# Nanobody design against a DUF3768 domain-containing protein

Target, a DUF3768 domain-containing protein from Pseudomonadota: MGFDDEVDAARRRLEAALAVKDEPFDDLAALQALLPRIQAKIQSRRLTFQLGGDDDETSIEIVHVERDEALGFIFADDGEYVFESNHEEFFDDFVDEDADSFTLRLYETLRSDLPKYEVETKG

Starting nanobody, numbered sequentially along the chain: QVQLVESGGGLVQAGGSLRLSCAASGFTFGVWRMEWYRQAPGKEREGVASIRKLGHGTRYADSVKGRFTISRDNAKNTVYLQMNSLKPEDTAVYYCNVIQMFTANNKSDYWGQGTQVTVSA

The predicted pose of the binder on its target:
Amino acid sequence: MGFDDEVDAARRRLEAALAVKDEPFDDLAALQALLPRIQAKIQSRRLTFQLGGDDDETSIEIVHVERDEALGFIFADDGEYVFESNHEEFFDDFVDEDADSFTLRLYETLRSDLPKYEVETKG
Amino acid sequence: QVQLVESGGGLVQAGGSLRLSCAASGFTFGVWRMEWYRQAPGKEREGVASIRKLGHGTRYADSVKGRFTISRDNAKNTVYLQMNSLKPEDTAVYYCNVIQMFTANNKSDYWGQGTQVTVSA
């Protein structure tokens, strides 16, 4: 790849980033795009991820299958992704503006702490 | 059992300020939203302000924007409503409401007894 090709590629990335910055953030569309990323990254028979909500809020619900409990909810709020935990003693709340890093942090949180939740809460 | 106790109401002259508090007890950890409502004599109860536990989703009624501020102190399990530039039209009983989400389709809400705010000319 030559120097000019690298400059052209960088320019296209910058132009795409600026175009996205000019549009309003669509919270529902952000969650709709995030859901398959999470499902692909966190493939588990223990957990399901469901898009849902009521009149005021759309969220991705994280459900523990055997317990039939929501472990927490993911919201989108004006360019940020928010995880709110139903079990703060096991899973911390967190916020991130980047879908990929948000997904990674969710993965690490669940991988690390789900065993503790399952052992200590045996419902 | 969840209990909500409002405080900070009283009589104040127009242009004055009050700070309402809603202290929650018996409230388990989890996903929740807290809202302030008010009801003036002869009128229906109306929403005033709303906040989630991480500070997202903050909303205000148009009639109070710029004058009222909702905030929270997680260490005290308390939500506040700072009311500035009070008008006689703000006279009402103010109620705290907490909505706890167990699942997307299983929510519970809890109400306090209310605190009277009276704004005199």

All structures and binding outcomes here were computed, and none was measured.

## The CDR loops and their acidic neighbours

The first candidate combined F29R in CDR1 with A104H in CDR3. Binder Phe29 had rested against target Glu88, while Ala104 made a backbone hydrogen bond to target Glu61. For this variant, the predicted strength of binding grew greatly, and it became the incumbent. Arg29 formed a salt bridge with target Glu89. His104 kept the backbone bond, added hydrogen bonds to target Ser59 and Glu61, and lay against Gly52, Gly53 and Phe73. Both replacements plausibly suited their surroundings, but their shares of the gain could not be separated.

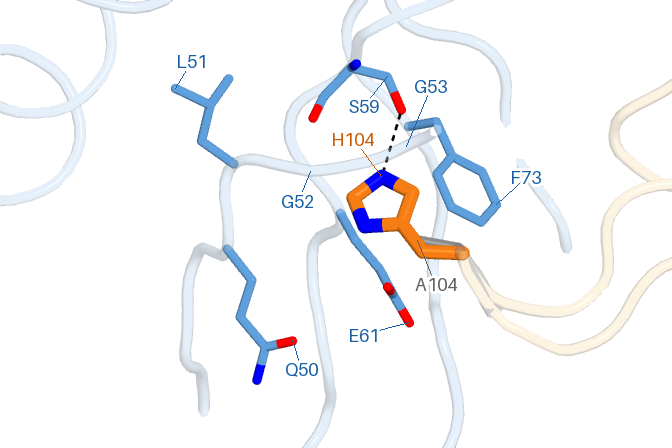
A104H beside target Gly52, Gly53, Ser59, Glu61 and Phe73, with the old side chain gray, the new one orange and target residues blue. Dashes in these pictures mark polar contacts in a single prediction; the description keeps to bonds found in a majority of the models.

Next came R52E and K107R. Binder Arg52 had formed salt bridges with target Glu57 and Glu84 and touched Phe75, while Lys107 paired with target Asp54. Carrying both replacements, the binder was predicted to attach less firmly. Arg107 preserved its salt bridge, but Glu52 put a negative charge near two target glutamates, making repulsion the likelier cause.

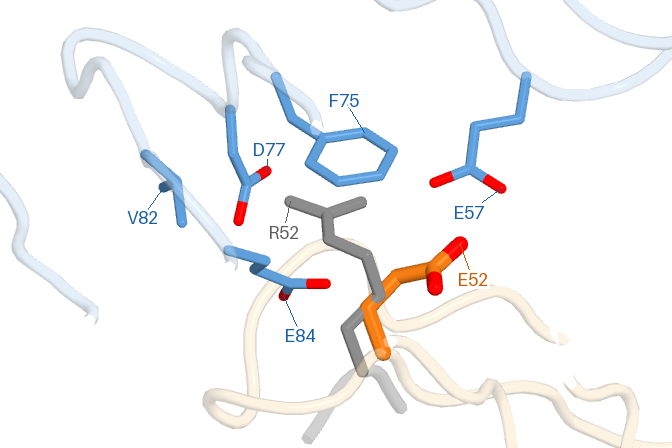
R52E among target Glu57, Phe75, Asp77 and Glu84.

T103R replaced a CDR3 threonine that only grazed target Glu61, Ala70 and Phe73. This candidate outperformed the incumbent in predicted binding and took its place. Arg103 lay along target Val63 and Ala70 and formed salt bridges with Glu61 and Asp68. Its length probably let it reach acids that threonine could not engage.

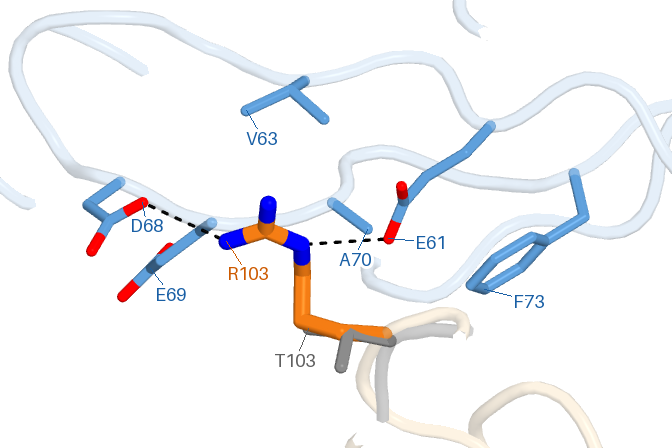
T103R near target Glu61, Val63, Asp68 and Ala70.

## Around target Phe75 and the Asn86 loop

G30T added a side chain to CDR1 where glycine had lightly brushed target Ser85, Asn86 and Glu88. Predicted affinity worsened sharply. Thr30 made only faint contacts, while binder Arg29 lost its salt bridge and Val31 left target Phe73 and Phe75. Binder Trp32 gained contacts, but the loop may have needed glycine's flexibility to seat Val31.

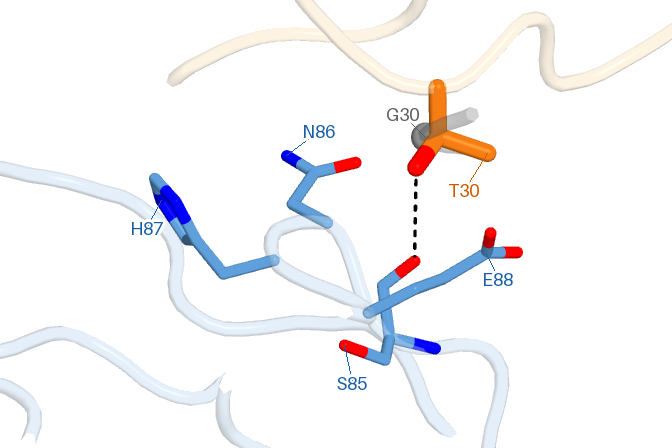
G30T beside target Ser85, Asn86, His87 and Glu88.

Another candidate paired G30T, at that same lightly touching glycine, with S108E, at a binder serine without a steady target contact. Computed affinity went far down. The pose shifted and Thr30 hydrogen-bonded to target Glu88, but the same Arg29 and Val31 contacts disappeared. Glu108 found no partner and evidently offered no rescue.

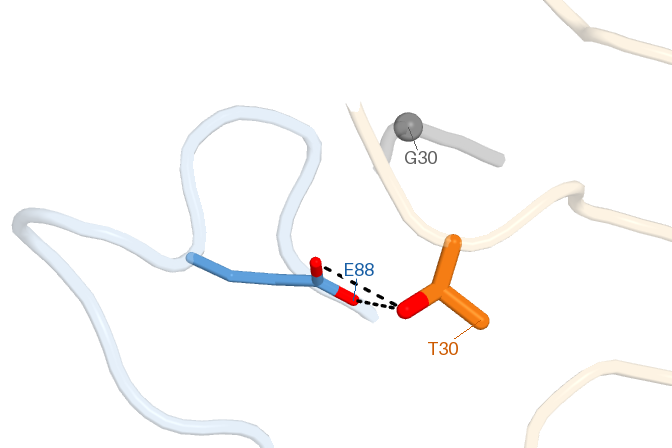
G30T near target Glu88, with the old binder laid onto the new pose.

R52F put an aromatic ring in place of the binder arginine that bridged target Glu57 and Glu84 and touched Phe75. The predicted strength of binding shrank greatly. The complex could not be modelled with confidence, so no new contacts could be assigned. Leaving those acids without their positive partner was a plausible cause.

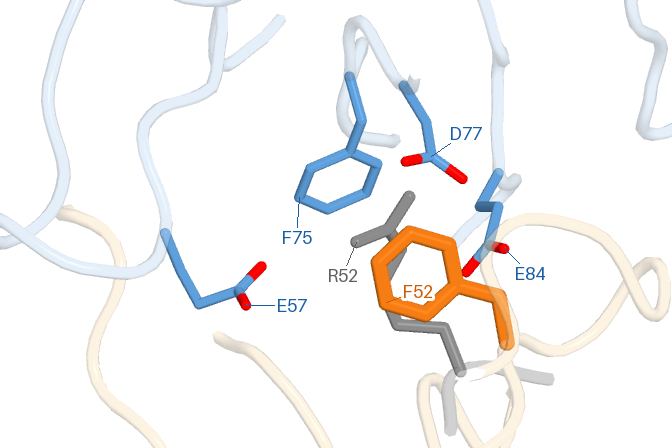
R52F with target Glu57, Phe75, Asp77 and Glu84.

V31P and F102I were tried together. Binder Val31 had contacted target Phe73, Phe75, Glu84 and Asn86, and both it and Phe102 made backbone hydrogen bonds to Asn86. This binder was expected to hold the target less firmly. Pro31 had no stable contact, Ile102 only skimmed the surface, and binder Arg29 traded target Glu89 for Asn86. Proline cannot donate a backbone hydrogen bond, and losing valine's packing probably hurt as well.

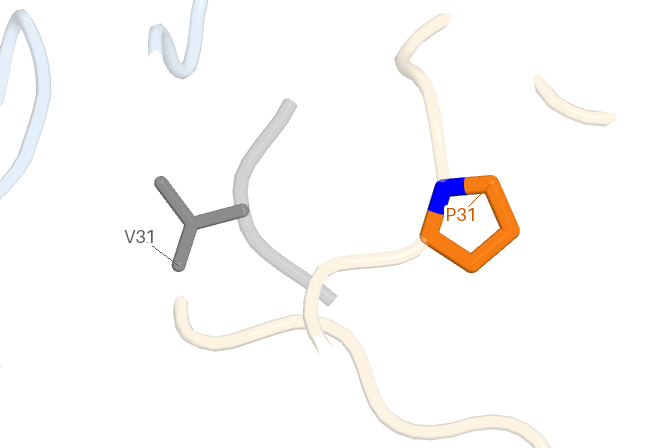
V31P, with the old binder laid onto the new pose and no target residue close enough to draw.

The following candidate combined G30T, V31P and F102I, altering the binder's glycine near target Glu88, its valine against Phe73 and Phe75, and its phenylalanine bonded to Asn86. The set surpassed the incumbent in predicted binding, and all three replacements were carried forward. Thr30 hydrogen-bonded to target Glu88, although Pro31 and Ile102 still touched little or nothing. Binder Trp32 settled against target Phe75, and binder Arg52 and Arg59 gained salt bridges to Asp77 and Glu57, respectively.

Two changes that had been unfavorable apart thus helped together. Threonine and proline may have supported a different CDR1 shape that no longer relied on valine, though the contribution of Ile102 was not isolated.

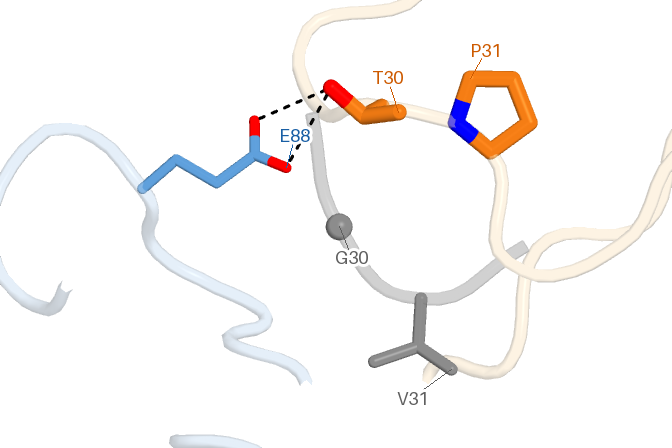
V31P and G30T with target Glu88, the old binder laid onto the new pose.

## The strands facing CDR2 and CDR3

R29Y, R52Y and M101V formed the next candidate. Binder Arg29 and Met101 had hydrogen-bonded to target Asn86, Met101 also touched Phe73, and Arg52 by now bridged Glu57, Asp77 and Glu84. Modelled affinity worsened greatly. Tyr29 and Val101 kept similar contacts, whereas Tyr52 scarcely reached the acids and binder Arg59 lost its bridge to target Glu57. The dismantled charge network was the likeliest explanation.

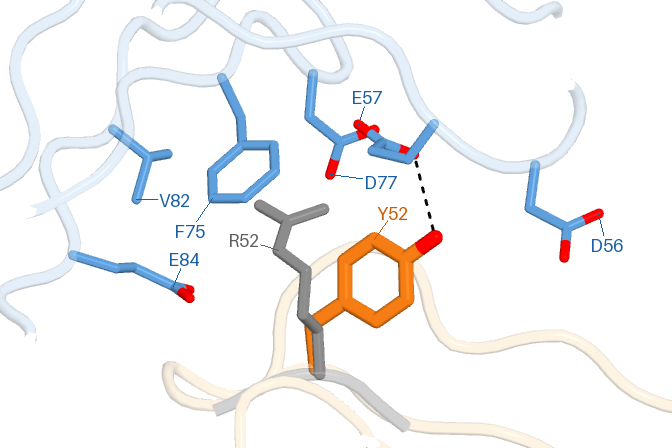
R52Y among target Asp56, Glu57, Phe75, Asp77 and Glu84.

T30G and R103T, both reversions, were combined with H104F. Binder Thr30 had bonded to target Glu88, Arg103 to Glu61 and Asp68, and His104 to Ser59 and Glu61. Computed affinity dropped steeply. Gly30 lost its hydrogen bond and Thr103 made no salt bridges. Phe104 covered much the same surface as histidine and kept the backbone bond to target Glu61, but could not bond to Ser59. Any of these polar losses could have contributed.

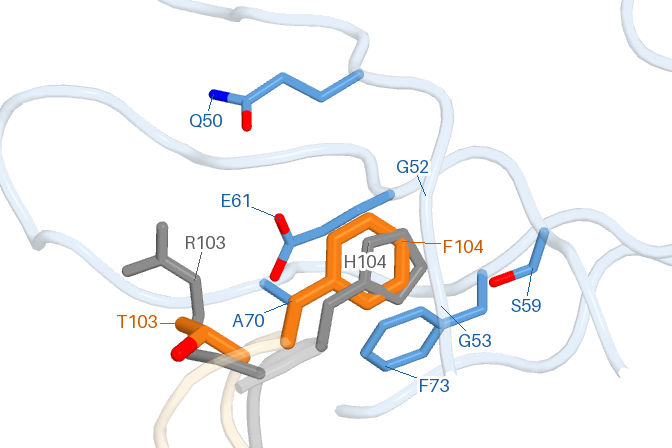
H104F and R103T near target Gln50, Ser59, Glu61, Ala70 and Phe73.

Another candidate carried R52N, L54I and I102V. Binder Arg52 had engaged its three acids, Leu54 lay against target Glu84 and Asp93, and Ile102 made only glancing contacts. The predicted strength of binding fell greatly. In a shifted pose, Asn52 offered just a hydrogen bond to target Asp77, Ile54 touched only Asp93, and Val102 remained marginal. Both CDR2 replacements probably weakened the hold around target Glu84.

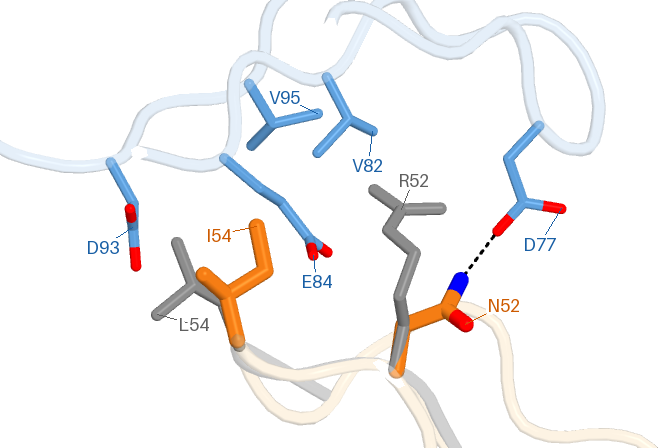
L54I and R52N near target Asp77, Val82, Glu84 and Asp93, with the old binder laid onto the new pose.

## The patch around target Glu84

L54R introduced a positive charge where binder Leu54 had rested on target Glu84 and Asp93. With it, the binder was predicted to attach less firmly. Arg54 did form a salt bridge with Asp93 and touched target Val82 and Glu84, but binder His104 lost its bond to the backbone of target Ser59. The new charge may have added little, since binder Lys53 already paired with Asp93.

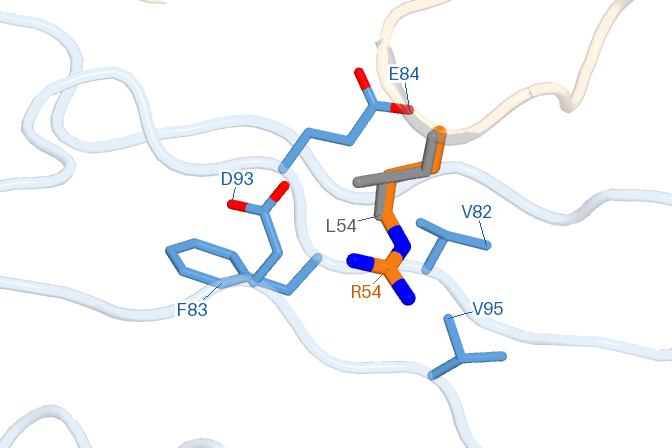
L54R beside target Val82, Glu84, Asp93 and Val95.

L54I alone exchanged that same leucine, on target Glu84 and Asp93, for its isomer. The candidate fell far short of the incumbent in predicted binding. Ile54 kept both contacts and added target Val82, yet binder Arg52 and Lys53 stopped packing against Glu84, and His56 left Val82. Branching closer to the backbone may have unsettled these neighbours, suggesting that leucine's shape mattered.

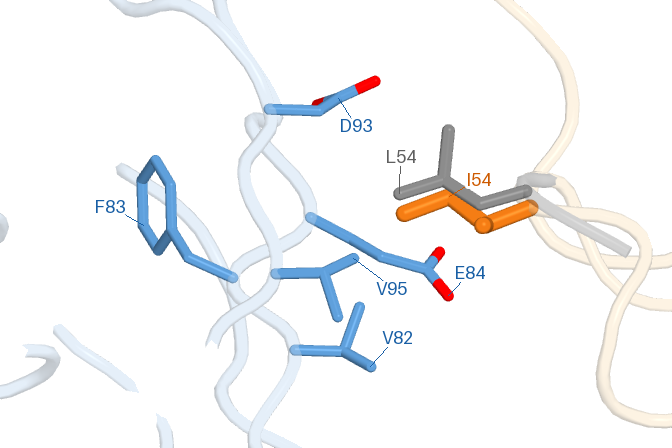
L54I beside target Val82, Glu84, Asp93 and Val95.

T30Y and L54K replaced the binder threonine bonded to target Glu88 and the leucine on Glu84 and Asp93. Predicted affinity worsened markedly. Tyr30 made no lasting contact, and Lys54 touched target Val82, Glu84 and Asp93 without forming a salt bridge. The lost hydrogen bond and the departure from leucine were both plausible causes.

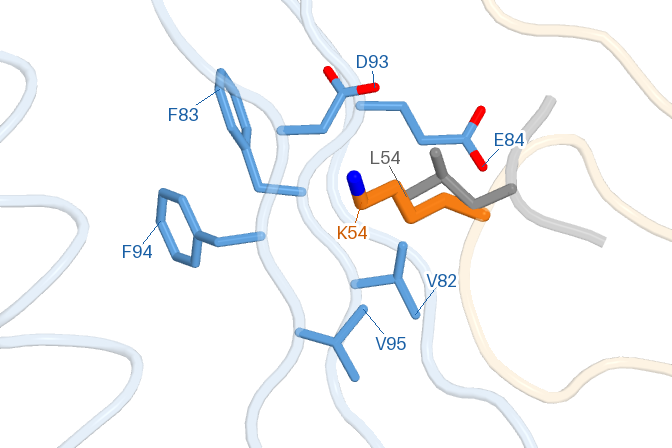
L54K near target Val82, Glu84, Asp93 and Phe94.

K53G removed a binder side chain that had lain along target Glu84, hydrogen-bonded to the Ser85 backbone and formed salt bridges with Glu88 and Asp93. Computed affinity went sharply down. Gly53 only brushed Glu84, and binder Arg52 also lost its bridge to that residue. The lysine apparently both anchored CDR2 and helped position its neighbour.

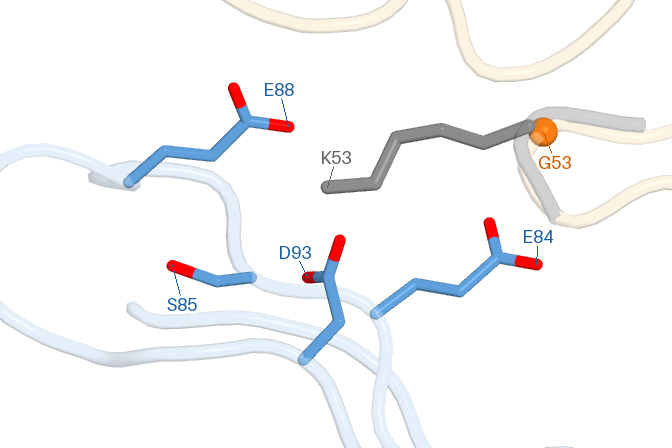
K53G with target Glu84, Ser85, Glu88 and Asp93.

K53H put histidine in place of that lysine, with its links to target Glu84, Ser85, Glu88 and Asp93. The predicted strength of binding shrank. His53 still lay on Glu84 and hydrogen-bonded to Glu88, but both salt bridges and the Ser85 bond were gone. Shorter than lysine and usually neutral, it seemed a partial substitute, costing less than glycine had.

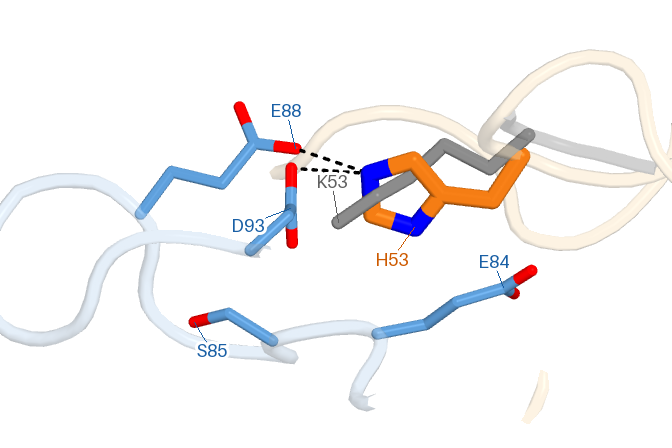
K53H with target Glu84, Ser85, Glu88 and Asp93.

R52N on its own shortened the binder side chain that bridged target Glu57, Asp77 and Glu84 and touched Phe75. This binder was predicted to attach less firmly. Asn52 only grazed Glu84, and contacts gained elsewhere did not compensate. A small neutral amide presumably lacked both the reach and the charge to serve all three acids.

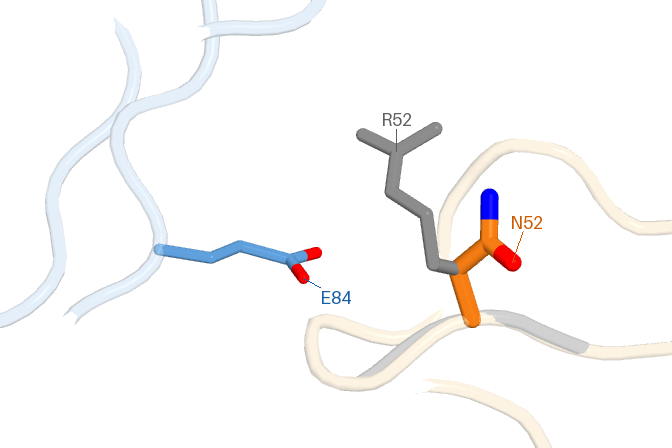
R52N near target Glu84, with the old binder laid onto the new pose.

## The interface as a whole

The best design was the eighth candidate, carrying F29R, G30T, V31P, F102I, T103R and A104H. It was predicted to bind far better than the starting nanobody, with a confidently modelled interface.

Final sequence: QVQLVESGGGLVQAGGSLRLSCAASGFTRTPWRMEWYRQAPGKEREGVASIRKLGHGTRYADSVKGRFTISRDNAKNTVYLQMNSLKPEDTAVYYCNVIQMIRHNNKSDYWGQGTQVTVSA

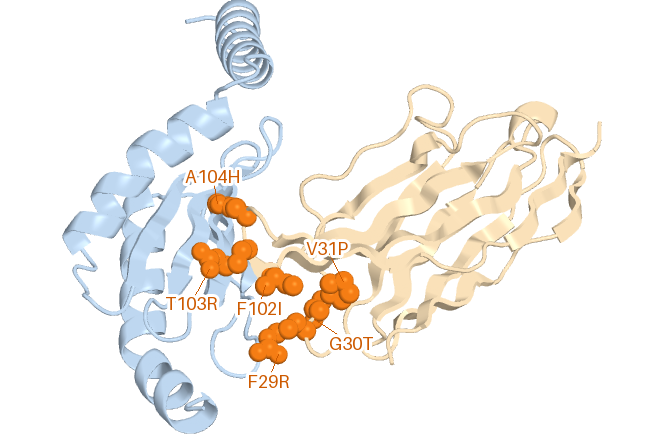
The whole final complex, with the target pale blue, the binder pale orange and side chains that differ from the start shown as orange spheres.

The predictions favored long, positive binder side chains that each reached several target acids: Arg52 for Glu57, Asp77 and Glu84, Lys53 for Glu88 and Asp93, and Arg103 for Glu61 and Asp68. Binder Arg33, Arg59 and Lys107 supplied further salt bridges, though their importance was not tested separately.

Elsewhere, the predictions favored fit: leucine at binder position 54, and probably a hydrogen-bonding ring at 104, where histidine met target Ser59 and Glu61. In CDR1, Thr30 helped only in company with Pro31 and Ile102, an arrangement that had binder Trp32 on target Phe75 and Arg29 on Asn86. The changes to avoid were neutral or acidic residues at binder position 52, shorter side chains at 53, isoleucine or added positive charge at 54, and Thr30 without its partners.